Scientist: The target is a tyrosine-type recombinase/integrase from Pasteurellaceae, possibly just one domain of it.

Target sequence: MKLLNAILNYAVYSLFLIPTNPCLKISTAFEPLKRGKNPAIKPDELPAFFDRLENSDTDLLTSYLIQWQLLTMVRPNEAVTAEWAEIDLDKKLWTIPPEKMKQTKASENKPHFVPLSKQALALLDRIKRLNRNSPYVFPSTRSKDGYLNRETANNAIRDNMGYRGKQTAHGLRKIASTYLHEQGVMPDVVEMCLAHTIKGIRGVYNEAEYLPHRQKALQKWGNFVAKCKARSHSKHLKLVA

Starting minibinder sequence: NKEIDQEIISAVKELISDGMDPEFAKELKELLKEFKKASSDEEKIKIVEKMVEVVEKYIKELENQ

This is the structural model for those sequences.
């Protein structure tokens, strides 16, 4: 059975004949599901994403939450639980304590260090001017926990911005990783930005020693985000003139 | 139209607040002051055209970074 199936697939793919192998339909059925649970737009669609964000009824703090997740590449729960005490403005570094990170065998008891781009720092200044008097970066008086619900960003992207089935809050980090890969950033650096474990000999590099590479990557990403946002604003200004 | 003026002011202020390089931020701040003082729509349109030129320069600078 294994050998016969391998021969049939080789004949179909290598000779470009009519696909008569019944197993090919099973493979094809799984390929169209690239929209998985966390679909994401391509990096060049970010100007349109900002057009929709600016033209939606999305709450201002929710808009900042979306942009924070985009700029920092963190997961939704890591973003909504952010505290001012975790942020070192002098070092331009956000340290997410281990208990807030997704628990895996390899990541157990490890913090996640997030270098902050100029754009992420500017966003924090804008959030701070809201003057909510809260230990949380994204506070909410409507929540028992005192911070925005982890579904807040996703609900806004889906419902207010019209991205159902096309973009999720969790998928925001996918846009960033796609861009960074396209720019030739080392795969290990991108994986570290995603808080993924690097296995084998490459895993000898600890998170602190990769920090300068991650800082450069996140700044490159921040500059791209700023460009996309500026393109959105330039388009708007041209329309009103 | 006050609503359109406020949209322009908000868009420019938000862009300035987004970590823009100081040279571009300074130019936009000056244009924003001129925009707020302008008394005619014709003058306001000319100022907005200058704002667009500054933003386009900023976009090109970001492409080189």
């Amino acid at each position: 059975m294994k050998l016969l199936n391998a021969i049939l697939n080789y004949a179909v793919y290598s000779l470009f004949l009519i696909p008569t192998n019944p197993c090919l339909k099973i493979s094809t059925a799984f390929e169209p599901l690239k929209r998985g649970k966390n679909p994401a737009i391509k990096p060049d669609e970010l100007p349109a994403f900002f057009d929709r964000l600016e033209n939606s009824d999305t709450d201002l703090l929710t808009s900042y939450l979306i942009q924070w997740q985009l700029l920092t590449m963190v997961r939704p729960n890591e973003a909504v639980t952010a505290e001012w005490a975790e942020i070192d403005l002098d070092k331009k570094l956000w340290t997410i304590p281990p208990e807030k990170m997704k628990q895996t065998k390899a990541s157990e008891n490890k913090p996640h260090f997030v270098p902050l781009s100029k754009q992420a720092l500017a966003l924090l200044d804008r959030i701070k001017r809201l003057n909510r008097n809260s230990p949380y970066v994204f506070p909410s008086t409507r929540s028992k926990d005192g911070y925005l619900n982890r579904e807040t960003a996703n609900n806004a992207i889906r419902d207010n911005m019209g991205y159902r089935g096309k973009q999720t809050a969790h998928g925001l980090r996918k846009i960033a990783s796609t861009y960074l890969h396209e720019q030739g950033v080392m795969p290990d650096v991108v994986e570290m930005c995603l808080a993924h474990t690097i296995k084998g000999i490459r895993g000898v590099y600890n998170e602190a020693e990769y920090l300068p590479h991650r800082q450069k990557a996140l700044q490159k990403w921040g500059n791209f985000v700023a460009k996309c946002k500026a393109r959105s604003h330039s388009k708007h200004l041209k329309l009103v003139a | 139209n006050k609503e359109i003026d406020q949209e322009i002011i908000s868009a420019v202020k938000e862009l300035i607040s987004d970590g823009m390089d100081p040279e571009f931020a300074k130019e936009l701040k000056e244009l924003l002051k001129e925009f707020k003082k302008a008394s005619s729509d014709e003058e306001k349109i000319k100022i907005v055209e200058k704002m667009v030129e500054v933003v386009e320069k900023y976009i090109k600078e970001l492409e080189n970074q």

Colleague: The structures and binding effects are all predictions, not measurements, and may be mistaken.

Scientist: Take I to E at binder position 59. Is that a gain, a loss or neutral for binding?

Colleague: A large predicted loss, so the starting design remains the current lead. Binder I59 rests against target K227, A230 and R231, whereas the glutamate variant has no reliable bound structure. Despite the positive neighbours, this spot probably needs a hydrophobic group to cover the alanine and the hydrocarbon stems of the lysine and arginine.

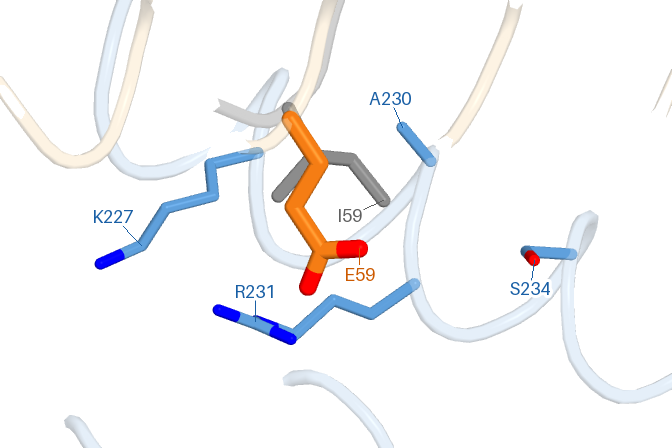
I to E at position 59, with the old side chain gray, the new one orange, and target K227, A230, R231 and S234 blue. The close-ups each come from a single predicted structure, whose polar contacts are dashed; the text goes by what most predictions agree on, which may be fewer bonds.

Scientist: Where does L to N at position 15 land relative to the current lead?

Colleague: Far below it in the predictions, so leucine stays. Binder L15, in the first helix, touches target A230 and H233. With asparagine, the binder's placement becomes uncertain. A small polar amide would likely cover less surface and be costly to pull out of water.

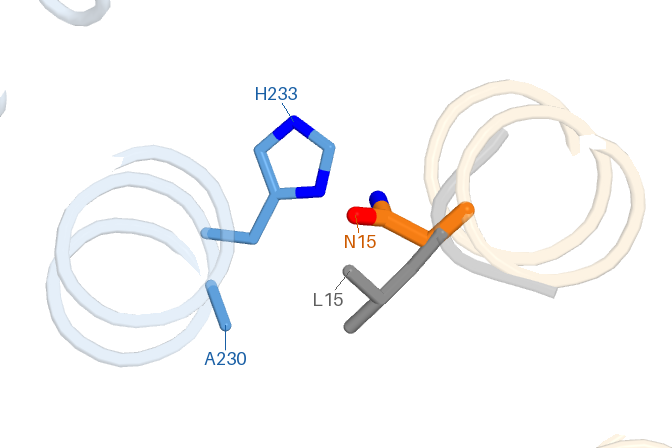
L to N at position 15, beside target A230 and H233.

Scientist: Does V to I at position 55 favour or disfavour binding?

Colleague: It favours predicted binding, and this variant becomes the current lead. Both side chains reach from the binder's third helix to target A230. Isoleucine's extra carbon may fill the space beside that small alanine better. Elsewhere, binder E14 shifts its packing from target H233 to K229, and binder V12 loses contact with target L237.

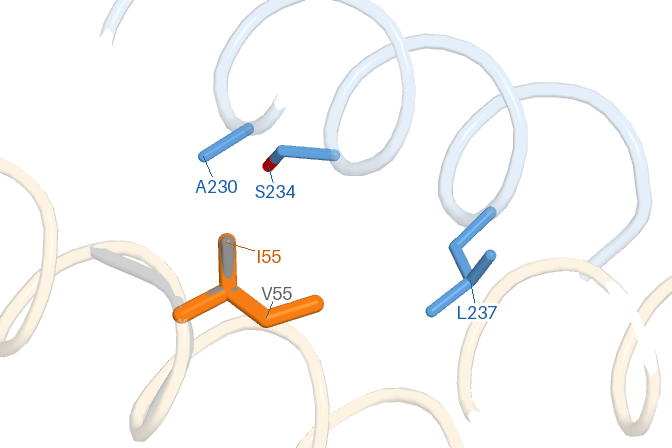
V to I at position 55, with target A230, S234 and L237.

Scientist: Now combine A to K at position 11, E to Q at 14, L to E at 62 and Q to E at 65. Tighter or looser than the current lead?

Colleague: Much looser, as modelled, and none is kept. In the lead, binder A11 touches target H233, and binder E14 forms salt bridges with target R126 and K229. Binder L62 lies across target N223, A226 and K227, while binder Q65 hydrogen-bonds to that same asparagine. The variant has no dependable docking arrangement. Losing salt bridges or charging a packing position could each hurt, but their effects can't be separated.

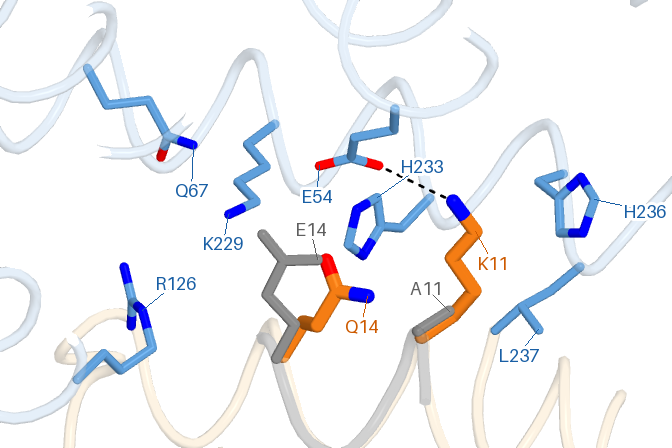
E to Q at position 14 and A to K at 11, with target residues including R126, K229 and H233.

Scientist: If a variant were built with E to M at position 7, I to Y at 55, E to Q at 56 and Q to R at 65, would it beat the current lead?

Colleague: Probably not; it is predicted to fall far short, so the lead stands. Binder E7 only grazes target H236 and V240, but binder I55 meets target A230, and binder E56 hydrogen-bonds to target S234 and pairs with target K238. What becomes of these contacts, or of binder Q65's bond to target N223, is unclear because the variant can't be placed reliably. Tyrosine crowding the alanine is one possible cause among several.

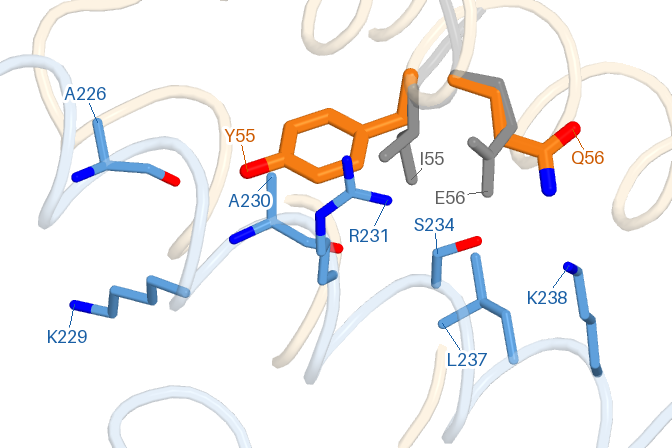
I to Y at position 55 and E to Q at 56, with target residues including A230, S234 and K238.

Scientist: I only have budget for variants that improve binding. Does A to N at position 11, with E to T at 14, L to F at 15 and D to V at 18, qualify?

Colleague: It doesn't; predicted binding drops sharply, and the set is discarded. The lead's E14 and D18 both form salt bridges with target R126 and K229. Its A11 and L15 touch target H233, with the leucine also reaching target A230. No convincing complex emerges for the variant. Removing both acids is a plausible cause, though the other replacements may contribute.

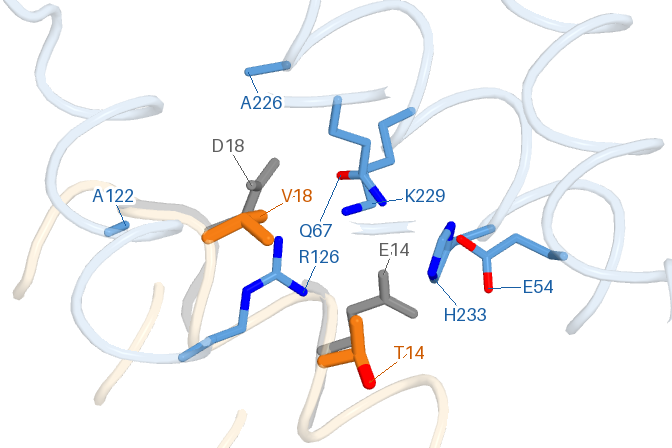
E to T at position 14 and D to V at 18, with target residues including R126 and K229.

Scientist: How would you label S to W at position 17: gain, loss or neutral?

Colleague: A large computed loss, so serine stays. Both residues lean on target R126. In the variant, binder A11 gains a backbone hydrogen bond to target H233, and binder E14 stops packing against target K229. Those modest shifts don't explain so large a drop.

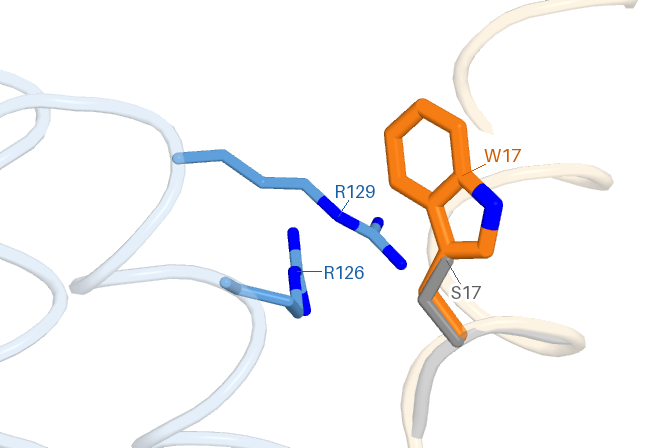
S to W at position 17, near target R126 and R129.

Scientist: Does I to L at position 59 land above, below or level with the current lead?

Colleague: Far below, by prediction, and isoleucine is retained. It fits against target K227, A230 and R231, while leucine leaves the binding geometry unresolved. Leucine is equally large and also hydrophobic, but branches one carbon farther out. Taken with the glutamate result, that suggests this site is selective for shape as well as hydrophobicity.

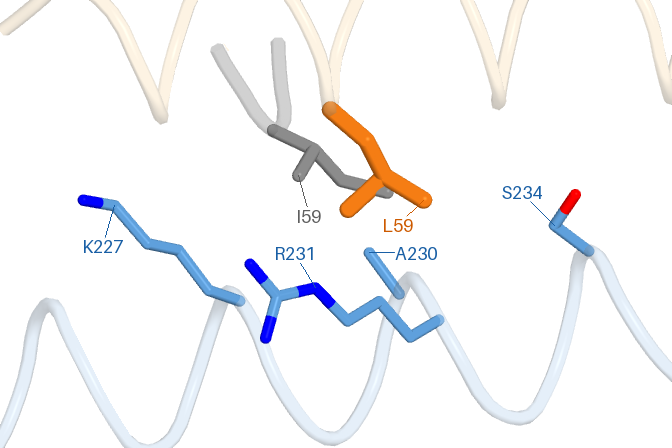
I to L at position 59, with target K227, A230, R231 and S234.

Scientist: Does E to D at position 14 work for or against binding?

Colleague: Strongly for it in the predictions. This becomes the current lead, carrying binder D14 and I55. Aspartate keeps the salt bridges to target R126 and K229, and adds a backbone hydrogen bond with R126 and a hydrogen bond to target H233. It gives up packing against K229 and remains near the like-charged target E54. The shorter side chain seems to hold the same charge in a better place for this polar network.

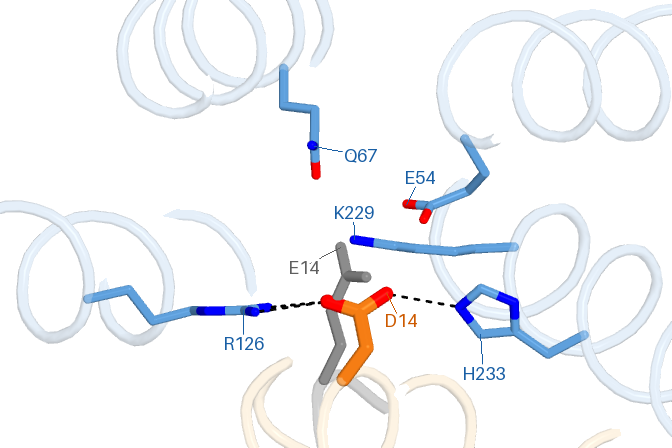
E to D at position 14, among target E54, Q67, R126, K229 and H233.

Scientist: Is binding tighter or looser with E to L at position 7, D to A at 14, I to L at 59 and L to I at 62?

Colleague: It is expected to be far looser, so nothing carries forward. Binder E7 only skims the target, but binder D14 holds that polar network, and binder I59 and L62 cover the patch around target K227. The variant lacks a trustworthy bound arrangement. Alanine cannot form salt bridges, and leucine at 59 already fares badly alone, so there are several suspects.

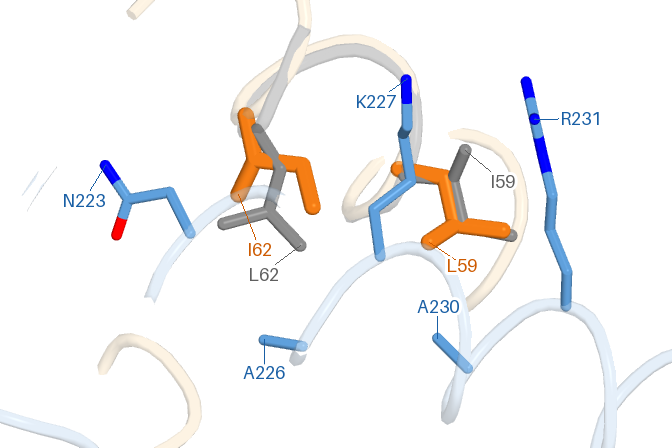
I to L at position 59 and L to I at 62, with target N223, A226, K227, A230 and R231.

Scientist: Would a variant with L to Y at position 15 outperform the current lead?

Colleague: Probably not; its computed binding is far weaker, and leucine stays. Leucine's contacts with target A230 and H233 give way to an uncertain placement. Since the smaller asparagine also fares badly, I infer a snug site suited to a medium-sized nonpolar side chain.

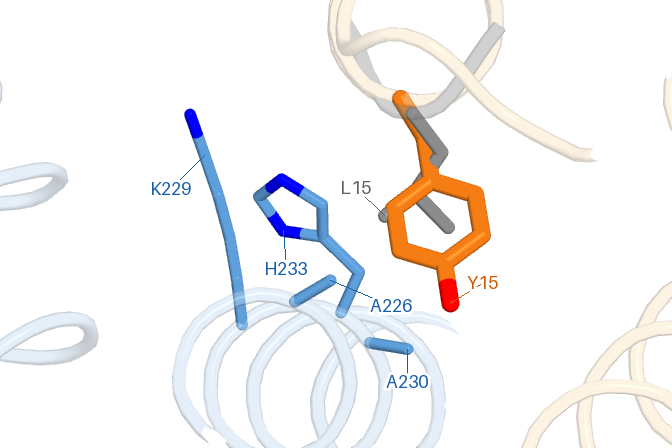
L to Y at position 15, with target A226, K229, A230 and H233.

Scientist: Does L to M at position 62 earn a place in my budget?

Colleague: No, modelled binding falls steeply, so the lead is unchanged. Methionine still touches target A226 and K227 but loses leucine's contact with target N223. Binder E63 also stops packing against K227, although binder I55 gains contact with target S234. Leucine's branched tip may cover this patch better than a flexible, unbranched chain.

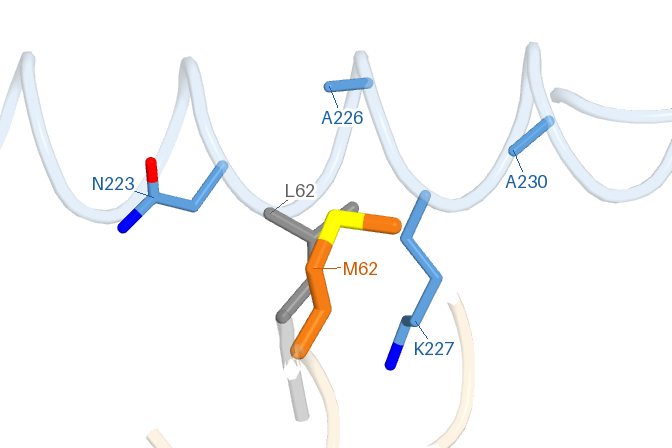
L to M at position 62, beside target N223, A226, K227 and A230.

Scientist: Consider I to V at position 8, S to R at 10, A to L at 11 and E to S at 63. Gain, loss or neutral?

Colleague: A predicted gain, and all four join the current lead. Binder V8 keeps isoleucine's contacts with target L237 and V240. Binder R10 forms a salt bridge with target E54, where serine has no steady partner. Binder L11 settles against target H233 and L237, which alanine merely brushes. Binder S63 hydrogen-bonds to target K227, replacing glutamate's packing there and its salt bridge to target R231. Contact with target A241 also passes from binder V48 to I45. The new charge pair and fuller packing plausibly help, but no single replacement can take the credit.

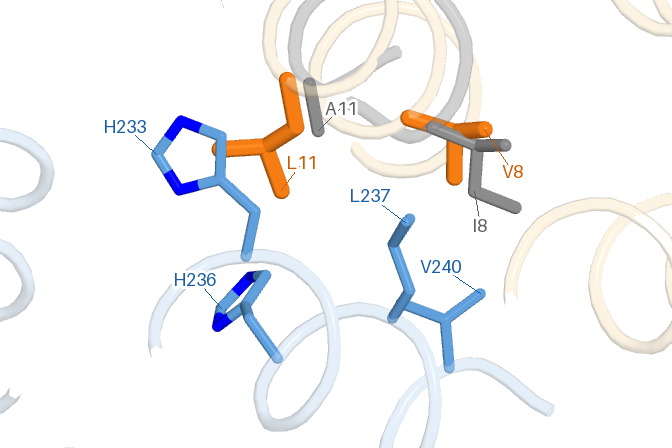
I to V at position 8 and A to L at 11, with target H233, H236, L237 and V240.

Scientist: Where does D to G at position 18 stand against the current lead?

Colleague: Far below it in predicted binding, so aspartate stays. From a binder loop, D18 forms salt bridges with target R126 and K229 and rests against the lysine. Glycine only skims target Q119 and A122. Binder S17 gains a hydrogen bond to target R126, apparently too little to replace the lost charge pairing.

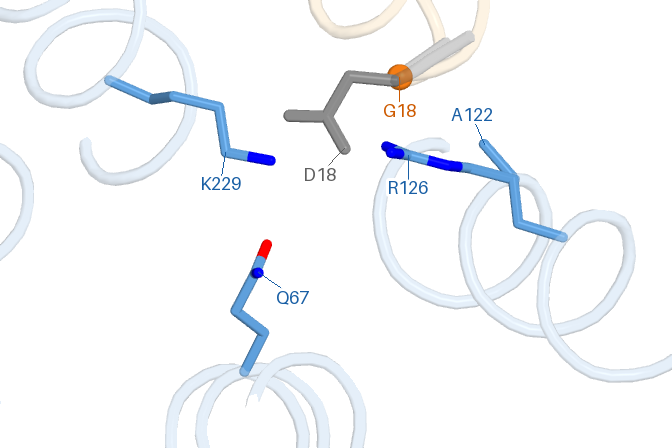
D to G at position 18, with target Q67, A122, R126 and K229.

Scientist: Taken together, do I to V at position 4, L to V at 15, D to N at 21 and S to Q at 63 favour or disfavour binding?

Colleague: They are predicted to disfavour it heavily, and none is adopted. In the lead, binder I4 touches target V240, and binder L15 nestles among target K229, A230 and H233. Binder D21 pairs with target K118, and binder S63 bonds to target K227. The variant's position on the target is uncertain. Reduced packing and a lost charge could both matter.

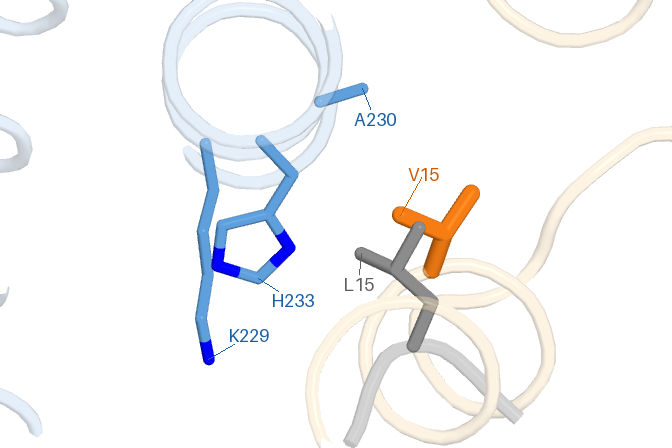
L to V at position 15, with target K229, A230 and H233.

Scientist: Which design comes out best overall?

Colleague: The binder carrying V8, R10, L11, D14, I55 and S63. It is predicted to bind far better than the start, with a confidently modelled interface.

Final sequence: NKEIDQEVIRLVKDLISDGMDPEFAKELKELLKEFKKASSDEEKIKIVEKMVEVIEKYIKELSNQ

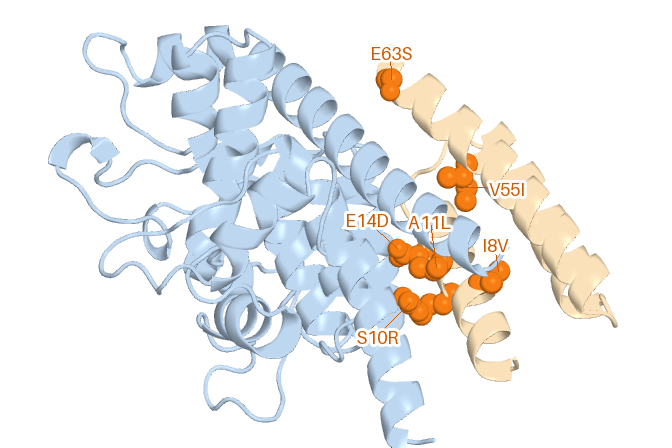
The final complex, with the target pale blue, the binder pale orange and side chains that differ from the start as orange spheres.

Scientist: So what does this target want from a binder?

Colleague: The predictions favour closely fitted aliphatic side chains along the target helix from N223 to V240. Binder L15, I55 and I59 surround target A230, with binder L62 at one end of the strip and V8 and L11 toward the other. They also favour aspartates at binder positions 14 and 18, facing target R126 and K229. Binder R10, D21 and E56 add modelled salt bridges to target E54, K118 and K238 respectively, though none is tested alone.

They argue against removing those aspartates' charges, putting tryptophan at 17, or placing polar groups at 15 or 59. Even conservative replacements need care: I to L at position 59 and L to M at 62 both bring large predicted losses.